Our target was a DUF2573 domain-containing protein from Bacillaceae, and our starting design was a 90-residue minibinder. Every structure and binding effect described here was computed, not measured.

Target sequence: MEQTTFVKQLEALLEKYAELLVGQSDEETTEKVKMYALYTHIAKTMPALAQHWNALYPDAKNEMKALMLEIKRLNEQKRQSGDSSR

Starting design: SNNMEKNLEEAKKVFKKVPDNKEAFILFMLLLIIVFVASLFKDLLEWAKEDGNKKEEKEAEGIIEFLAKFAEKYFKMFMKVAEKEIKRQS

Computed backbone of the complex, before any changes:
Amino acid sequence: MEQTTFVKQLEALLEKYAELLVGQSDEETTEKVKMYALYTHIAKTMPALAQHWNALYPDAKNEMKALMLEIKRLNEQKRQSGDSSR
Amino acid sequence: SNNMEKNLEEAKKVFKKVPDNKEAFILFMLLLIIVFVASLFKDLLEWAKEDGNKKEEKEAEGIIEFLAKFAEKYFKMFMKVAEKEIKRQS
Repeated sequence: MEQTTFVKQLEALLEKYAELLVGQSDEETTEKVKMYALYTHIAKTMPALAQHWNALYPDAKNEMKALMLEIKRLNEQKRQSGDSSR
Repeated sequence: SNNMEKNLEEAKKVFKKVPDNKEAFILFMLLLIIVFVASLFKDLLEWAKEDGNKKEEKEAEGIIEFLAKFAEKYFKMFMKVAEKEIKRQS
């Protein structure tokens, strides 16, 4: 199997994920959503790892918290507009 | 969906026996990535159902099915490589 084709498909799926999650898929927003998705997945499936990294790197923890709040805000805005959006 | 998670758990147990095999490592990492991405769309599927968004529900379901096919493919490839390596070590 061609790995370049598979990688391109994964990249396209992550852009689609950003579009479905927050209603936009520009490069900056997609990168933020990728980091959000990775962190939330680790926190759900390996909570001890997430707790350990947060204790070791408190500056990175604060930056991730700010990112998560930004993505949640964008998600809420997208969800609120979806009922009236055409 | 259950099959992806069950297969991943089995792959994790088997990978612990062959952690230094490069081909097994690459296949295991690809499987992890596929299951990870599938979990993102499973979350979106539940969200679309809560919102009554049938278009997004259908999109997420199709993407999950697509990823499940690749997860099954890479799981089988991983198990073949890992089982061969386990036999070589024994």

The binder laid its second and third helices against a helical face of the target. In the middle, the binder's Leu40, Phe41 and Leu44 surrounded the target's Tyr17, while its Phe36 met the target's Ala37, Leu38 and His41. Toward one end, the binder's Leu30, Ile34 and Phe70 gathered around the target's Phe6. Elsewhere, its Asp43, Asp51, Glu56 and Glu59 formed salt bridges with the target's Lys44, Arg79, Lys78 and Lys16, respectively.

Each candidate was a mutation of the parent, meaning the best binder so far.

## Position 36

With histidine in place of Phe36, predicted affinity decreased. The phenylalanine had rested against the target's Ala37, Leu38 and His41, whereas the mutant could not be placed reliably. Histidine is smaller and more polar, and probably covered this patch less well.

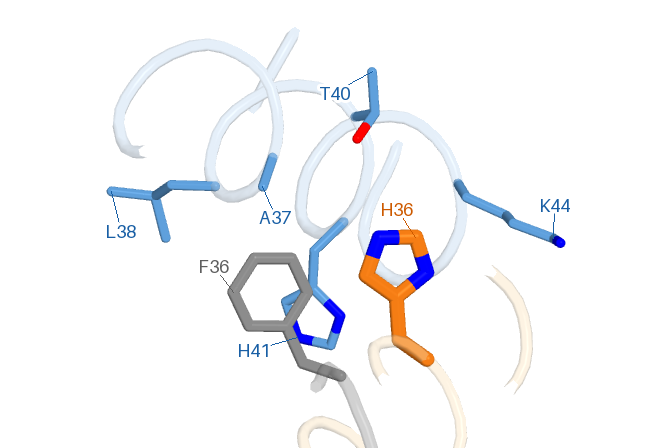
Histidine in place of Phe36 near the target's Ala37, Leu38 and His41, with the old side chain gray, the new one orange and target residues blue. Dashes in these pictures mark polar contacts in a single prediction; only those that persist from model to model count as bonds in the text.

## Position 3

Glutamine in place of Asn3 left predicted binding about the same. Neither side chain, on the first helix, kept in contact with the target. Elsewhere, the binder's Val37 reached the target's Leu10 and its Phe36 lost the target's Leu38. We kept the parent.

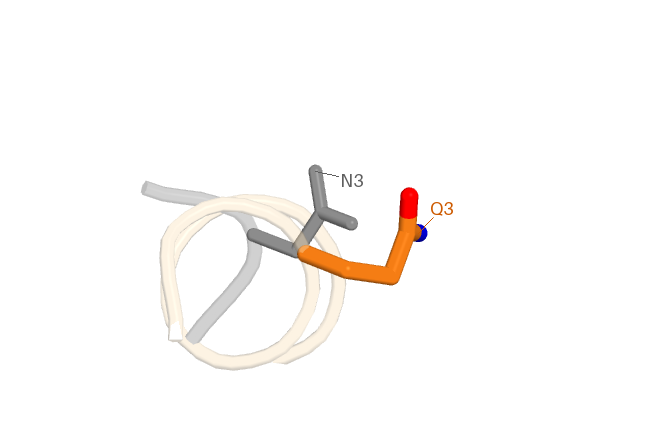
Glutamine in place of Asn3, with no target residue near enough to draw.

## Position 51

The candidate with lysine in place of Asp51 came out behind in the prediction, and its pose was uncertain. Aspartate had paired with the target's Arg79, so reversing the charge presumably turned attraction into repulsion.

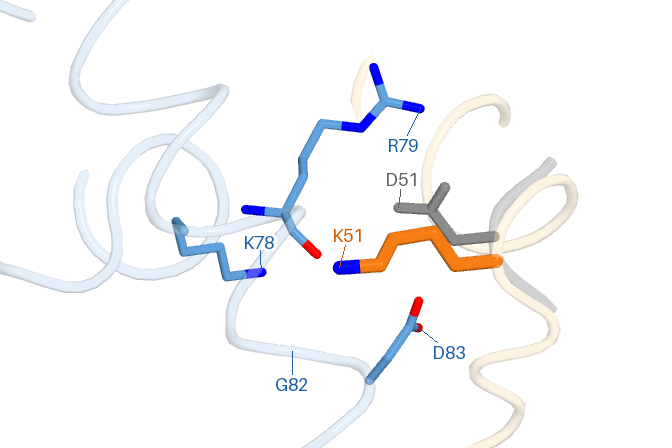
Lysine in place of Asp51, overlaid on the parent's pose, near the target's Lys78, Arg79 and Asp83.

## Position 40

With phenylalanine in place of Leu40, the binder was predicted to bind more weakly. Leucine had nestled against the target's Tyr17 and Ala37, and the mutant found no dependable pose. The ring was still hydrophobic, but perhaps the wrong shape for that space.

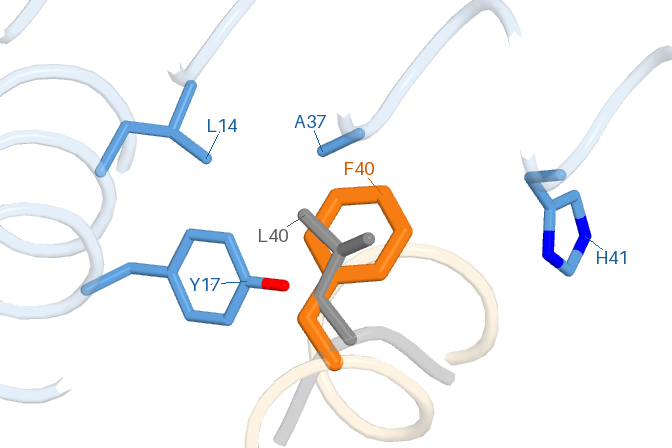
Phenylalanine in place of Leu40, near the target's Leu14, Tyr17, Ala37 and His41.

## Position 59

Arginine in place of Glu59 decreased predicted affinity and left the docking in doubt. The likely cost was the glutamate's salt bridge to the target's Lys16, which a positive side chain could not make.

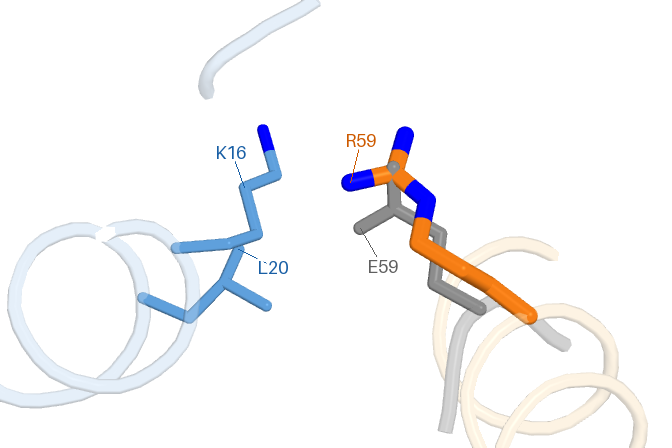
Arginine in place of Glu59, near the target's Lys16 and Leu20.

## Position 40 again

Isoleucine in place of Leu40 came out behind in the prediction, with no trustworthy pose. It matches leucine in size but branches closer to the backbone. Together with the phenylalanine result, this suggested that the space by the target's Tyr17 and Ala37 selected for shape as well as hydrophobicity.

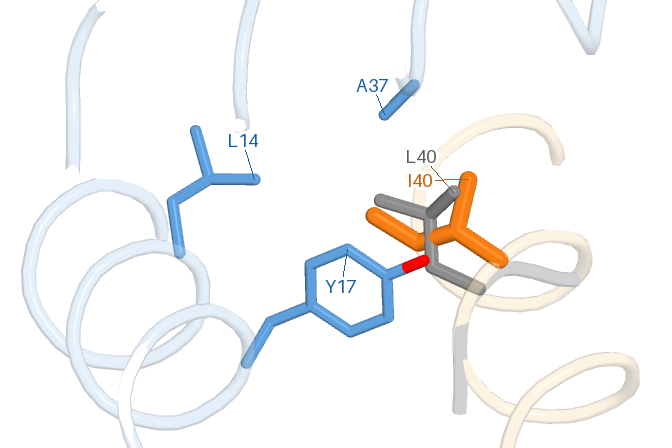
Isoleucine in place of Leu40, near the target's Leu14, Tyr17 and Ala37.

## Position 56

With aspartate in place of Glu56, predicted affinity increased. Both acids touched the target's Leu20 and paired with its Lys78, so the contacts did not explain the gain. Possibly the shorter side chain gave up less freedom in forming the same bridge. This candidate became the parent.

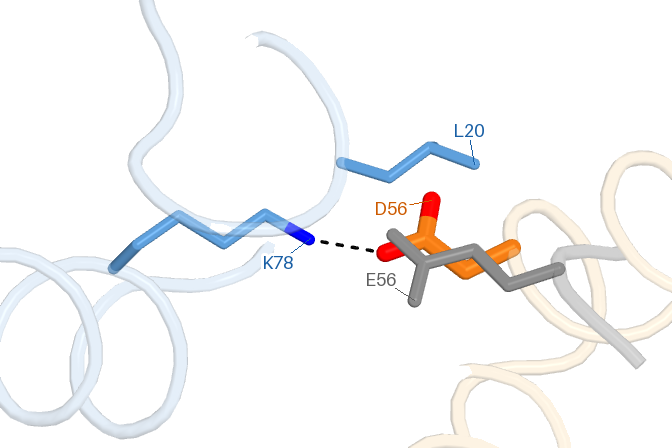
Aspartate in place of Glu56, near the target's Leu20 and Lys78.

## Position 37

Isoleucine in place of Val37 made little difference to the prediction. Valine had only grazed the target's Leu10, while isoleucine settled against its Leu13 and Leu14. The added hydrophobic contact brought no clear benefit, and valine stayed.

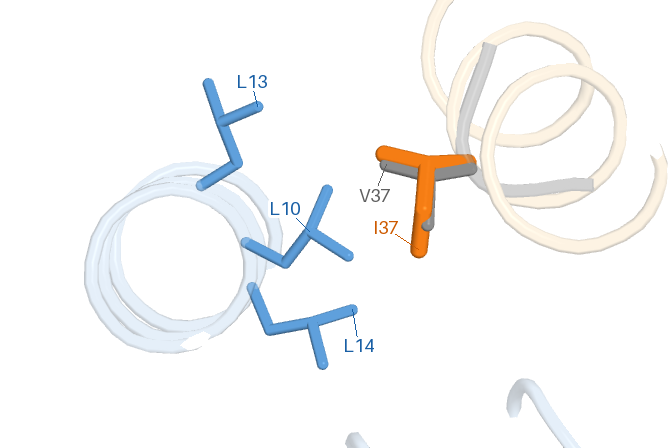
Isoleucine in place of Val37, near the target's Leu10, Leu13 and Leu14.

## Position 50

The candidate carrying leucine in place of Glu50 was predicted to bind more weakly, and could not be docked with confidence. In this parent, Glu50 formed a salt bridge with the target's Arg79, and losing that charge pairing was the probable cause.

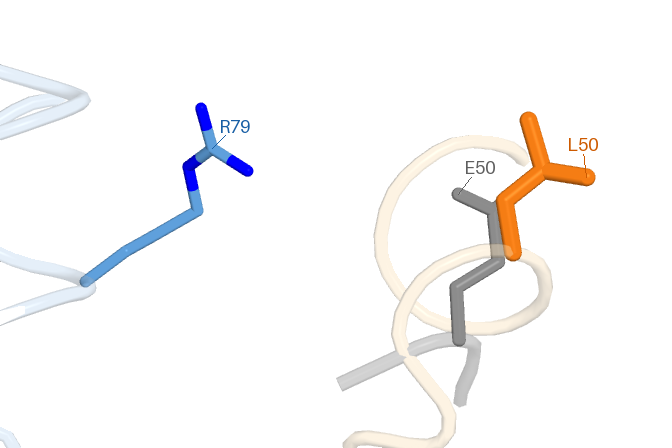
Leucine in place of Glu50, near the target's Arg79.

## Position 59 again

With lysine in place of Glu59, predicted affinity decreased sharply, and no reliable pose emerged. Like arginine, lysine would have set a positive charge where an acid had paired with the target's Lys16. The contacts did not reveal why lysine cost more.

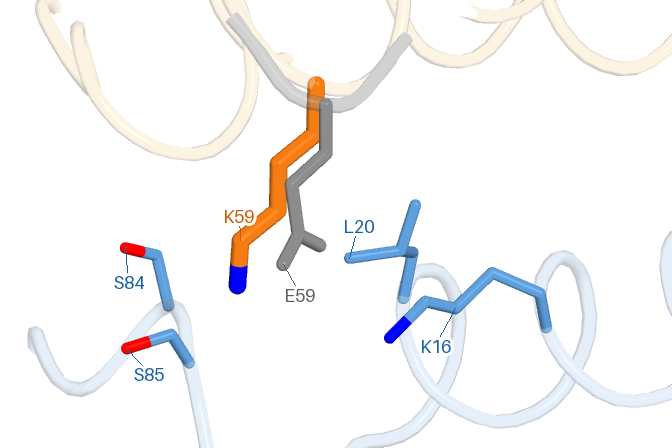
Lysine in place of Glu59, near the target's Lys16 and Leu20.

## Position 41

Alanine in place of Phe41 came out far behind in the prediction, its placement uncertain. The ring had spanned the target's Leu13, Tyr17 and Leu20. A methyl group could hardly cover that surface, and probably left a hollow in the middle of the interface.

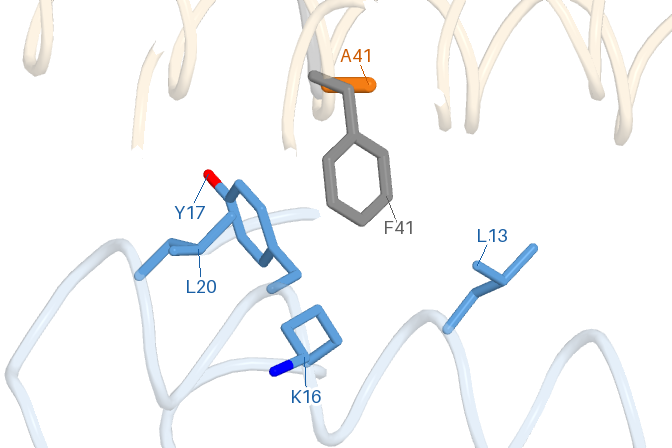
Alanine in place of Phe41, overlaid on the parent's pose, near the target's Leu13, Lys16, Tyr17 and Leu20.

## Position 70

With glutamate in place of Phe70, predicted affinity was essentially unchanged. In this parent the ring leaned on the target's Gln9, which glutamate only brushed. That contact apparently contributed little, and we kept the parent.

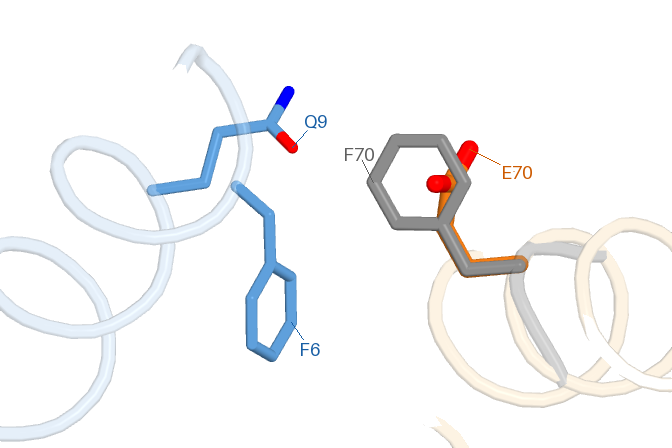
Glutamate in place of Phe70, near the target's Phe6 and Gln9.

## Position 59 revisited

Methionine in place of Glu59 decreased predicted affinity, leaving the pose unresolved. Methionine is neutral, so repulsion from the target's Lys16 could not explain all the losses here. What the three replacements shared was the missing negative charge, suggesting that the salt bridge itself mattered.

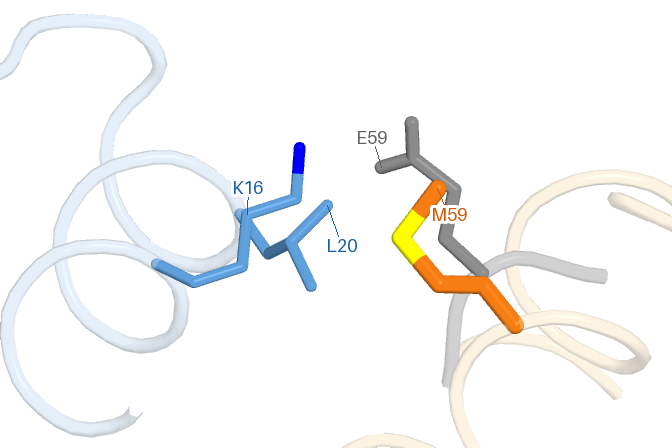
Methionine in place of Glu59, near the target's Lys16 and Leu20.

## Position 41 again

With arginine in place of Phe41, the binder was predicted to bind much more weakly, without a convincing pose. Arginine had bulk but brought a charge to the target's Leu13, Tyr17 and Leu20. Alongside alanine, it implied that this position needed to be both large and hydrophobic.

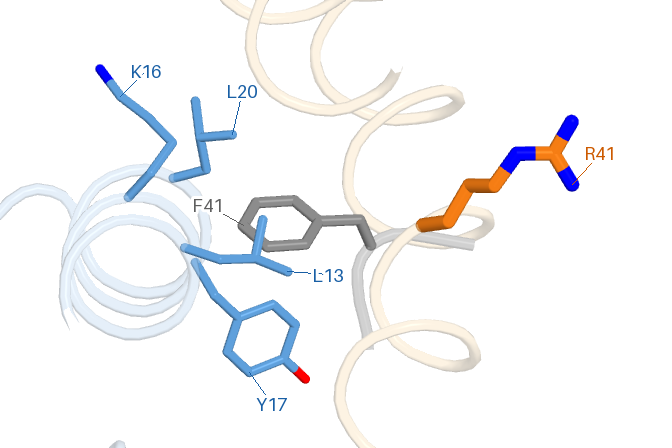
Arginine in place of Phe41, near the target's Leu13, Lys16, Tyr17 and Leu20.

## Position 30

Lysine in place of Leu30 increased predicted affinity by a large margin. Like leucine, it lay against the target's Phe6, as lysine's hydrocarbon stem allows. Elsewhere, the binder's Tyr74 reached Phe6, its Phe41 reached the target's Lys16, and its Ile63 moved from the target's Leu13 to Lys16.

The gain may have reflected this reseating, or attraction to the target's nearby Glu2, though no salt bridge appeared. Lys30 joined Asp56 in the new parent.

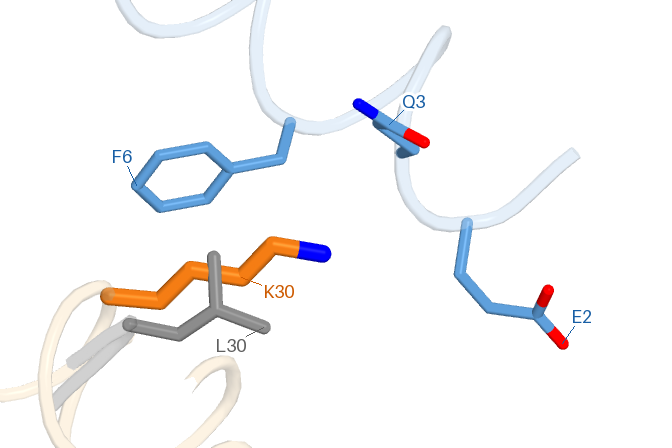
Lysine in place of Leu30, near the target's Glu2, Gln3 and Phe6.

## Position 50 again

Serine in place of Glu50 came out far behind in the prediction. The bridge to the target's Arg79 vanished, and serine made no lasting contact. New contacts from the binder's Val37 to the target's Leu13, and from its Trp47 to the target's Asn75, did not compensate. As with leucine, the missing acid seemed responsible.

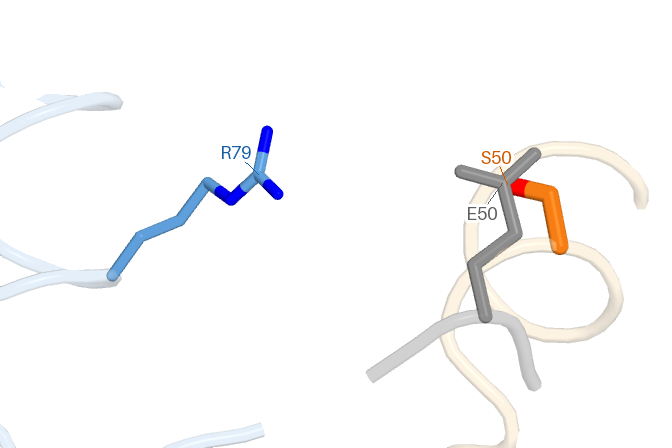
Serine in place of Glu50, near the target's Arg79.

## Position 47

The candidate with glutamine in place of Trp47 was predicted to bind more tightly. Tryptophan had rested on the target's Leu21 and Arg79. Glutamine gave up Leu21, stayed against Arg79 and hydrogen-bonded to the target's Asn75, while the binder's Asp43 regained its bridge to the target's Lys44. A smaller, polar side chain seemed to suit this polar edge, and it was carried forward.

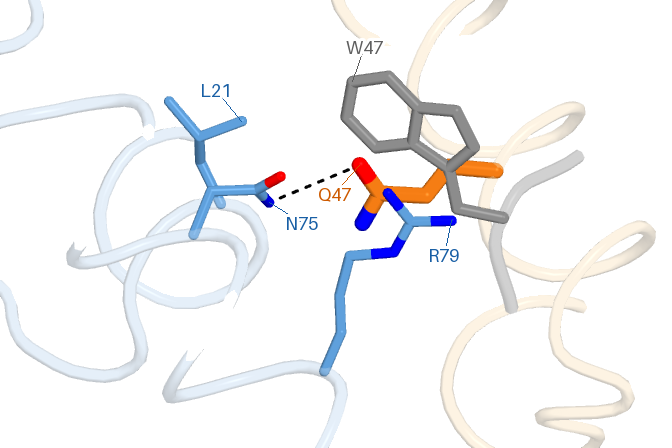
Glutamine in place of Trp47, near the target's Leu21, Asn75 and Arg79.

## Position 77

With lysine in place of Met77, predicted binding held about level. Methionine had no stable partner on the target, whereas lysine paired with its Glu2. However, the binder's Asp43 lost the target's Lys44, and the changes may have cancelled. The parent stood.

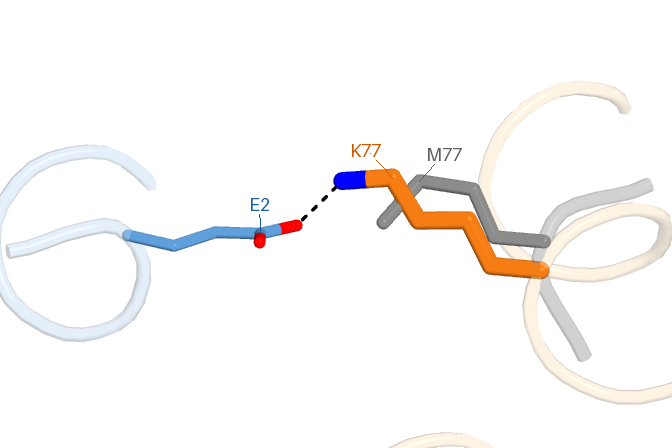
Lysine in place of Met77, near the target's Glu2.

## What the target wanted

The best design combined lysine in place of Leu30, glutamine in place of Trp47 and aspartate in place of Glu56. It came out far ahead of the start in the prediction, with a confidently modelled interface.

Final design: SNNMEKNLEEAKKVFKKVPDNKEAFILFMKLLIIVFVASLFKDLLEQAKEDGNKKDEKEAEGIIEFLAKFAEKYFKMFMKVAEKEIKRQS

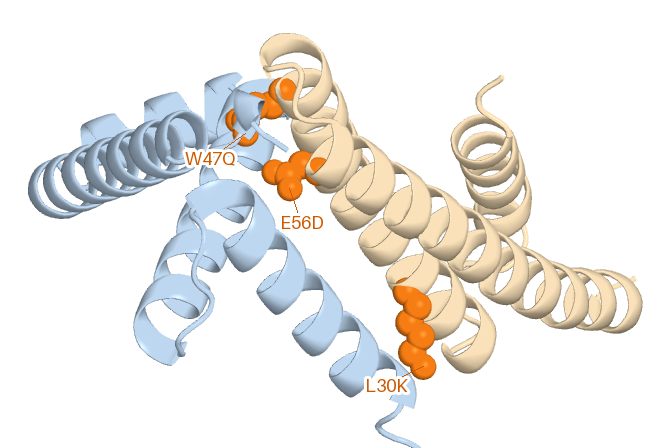
The final complex, with the target pale blue, the binder pale orange and the side chains changed from the start shown as orange spheres.

The predictions favored a closely fitted hydrophobic center: on the binder, phenylalanine at 41 over the target's Leu13, Tyr17 and Leu20, leucine at 40 against Tyr17 and Ala37, and phenylalanine at 36 by Ala37 and His41. Around that center, they favored acids facing the target's positive charges, with binder positions 50 and 51 at Arg79, 59 at Lys16, and 56, preferably aspartate, at Lys78. At the edges, they preferred lysine at binder position 30 beside the target's Phe6, and glutamine at 47 beside its Asn75.

Binder positions 3, 37, 70 and 77 tolerated the replacements tried, and a new contact did not by itself mean tighter predicted binding. What the predictions advised against was shrinking, reshaping or adding polarity to the central side chains at 36, 40 and 41, and removing or reversing the negative charges that faced the target's Lys16 and Arg79.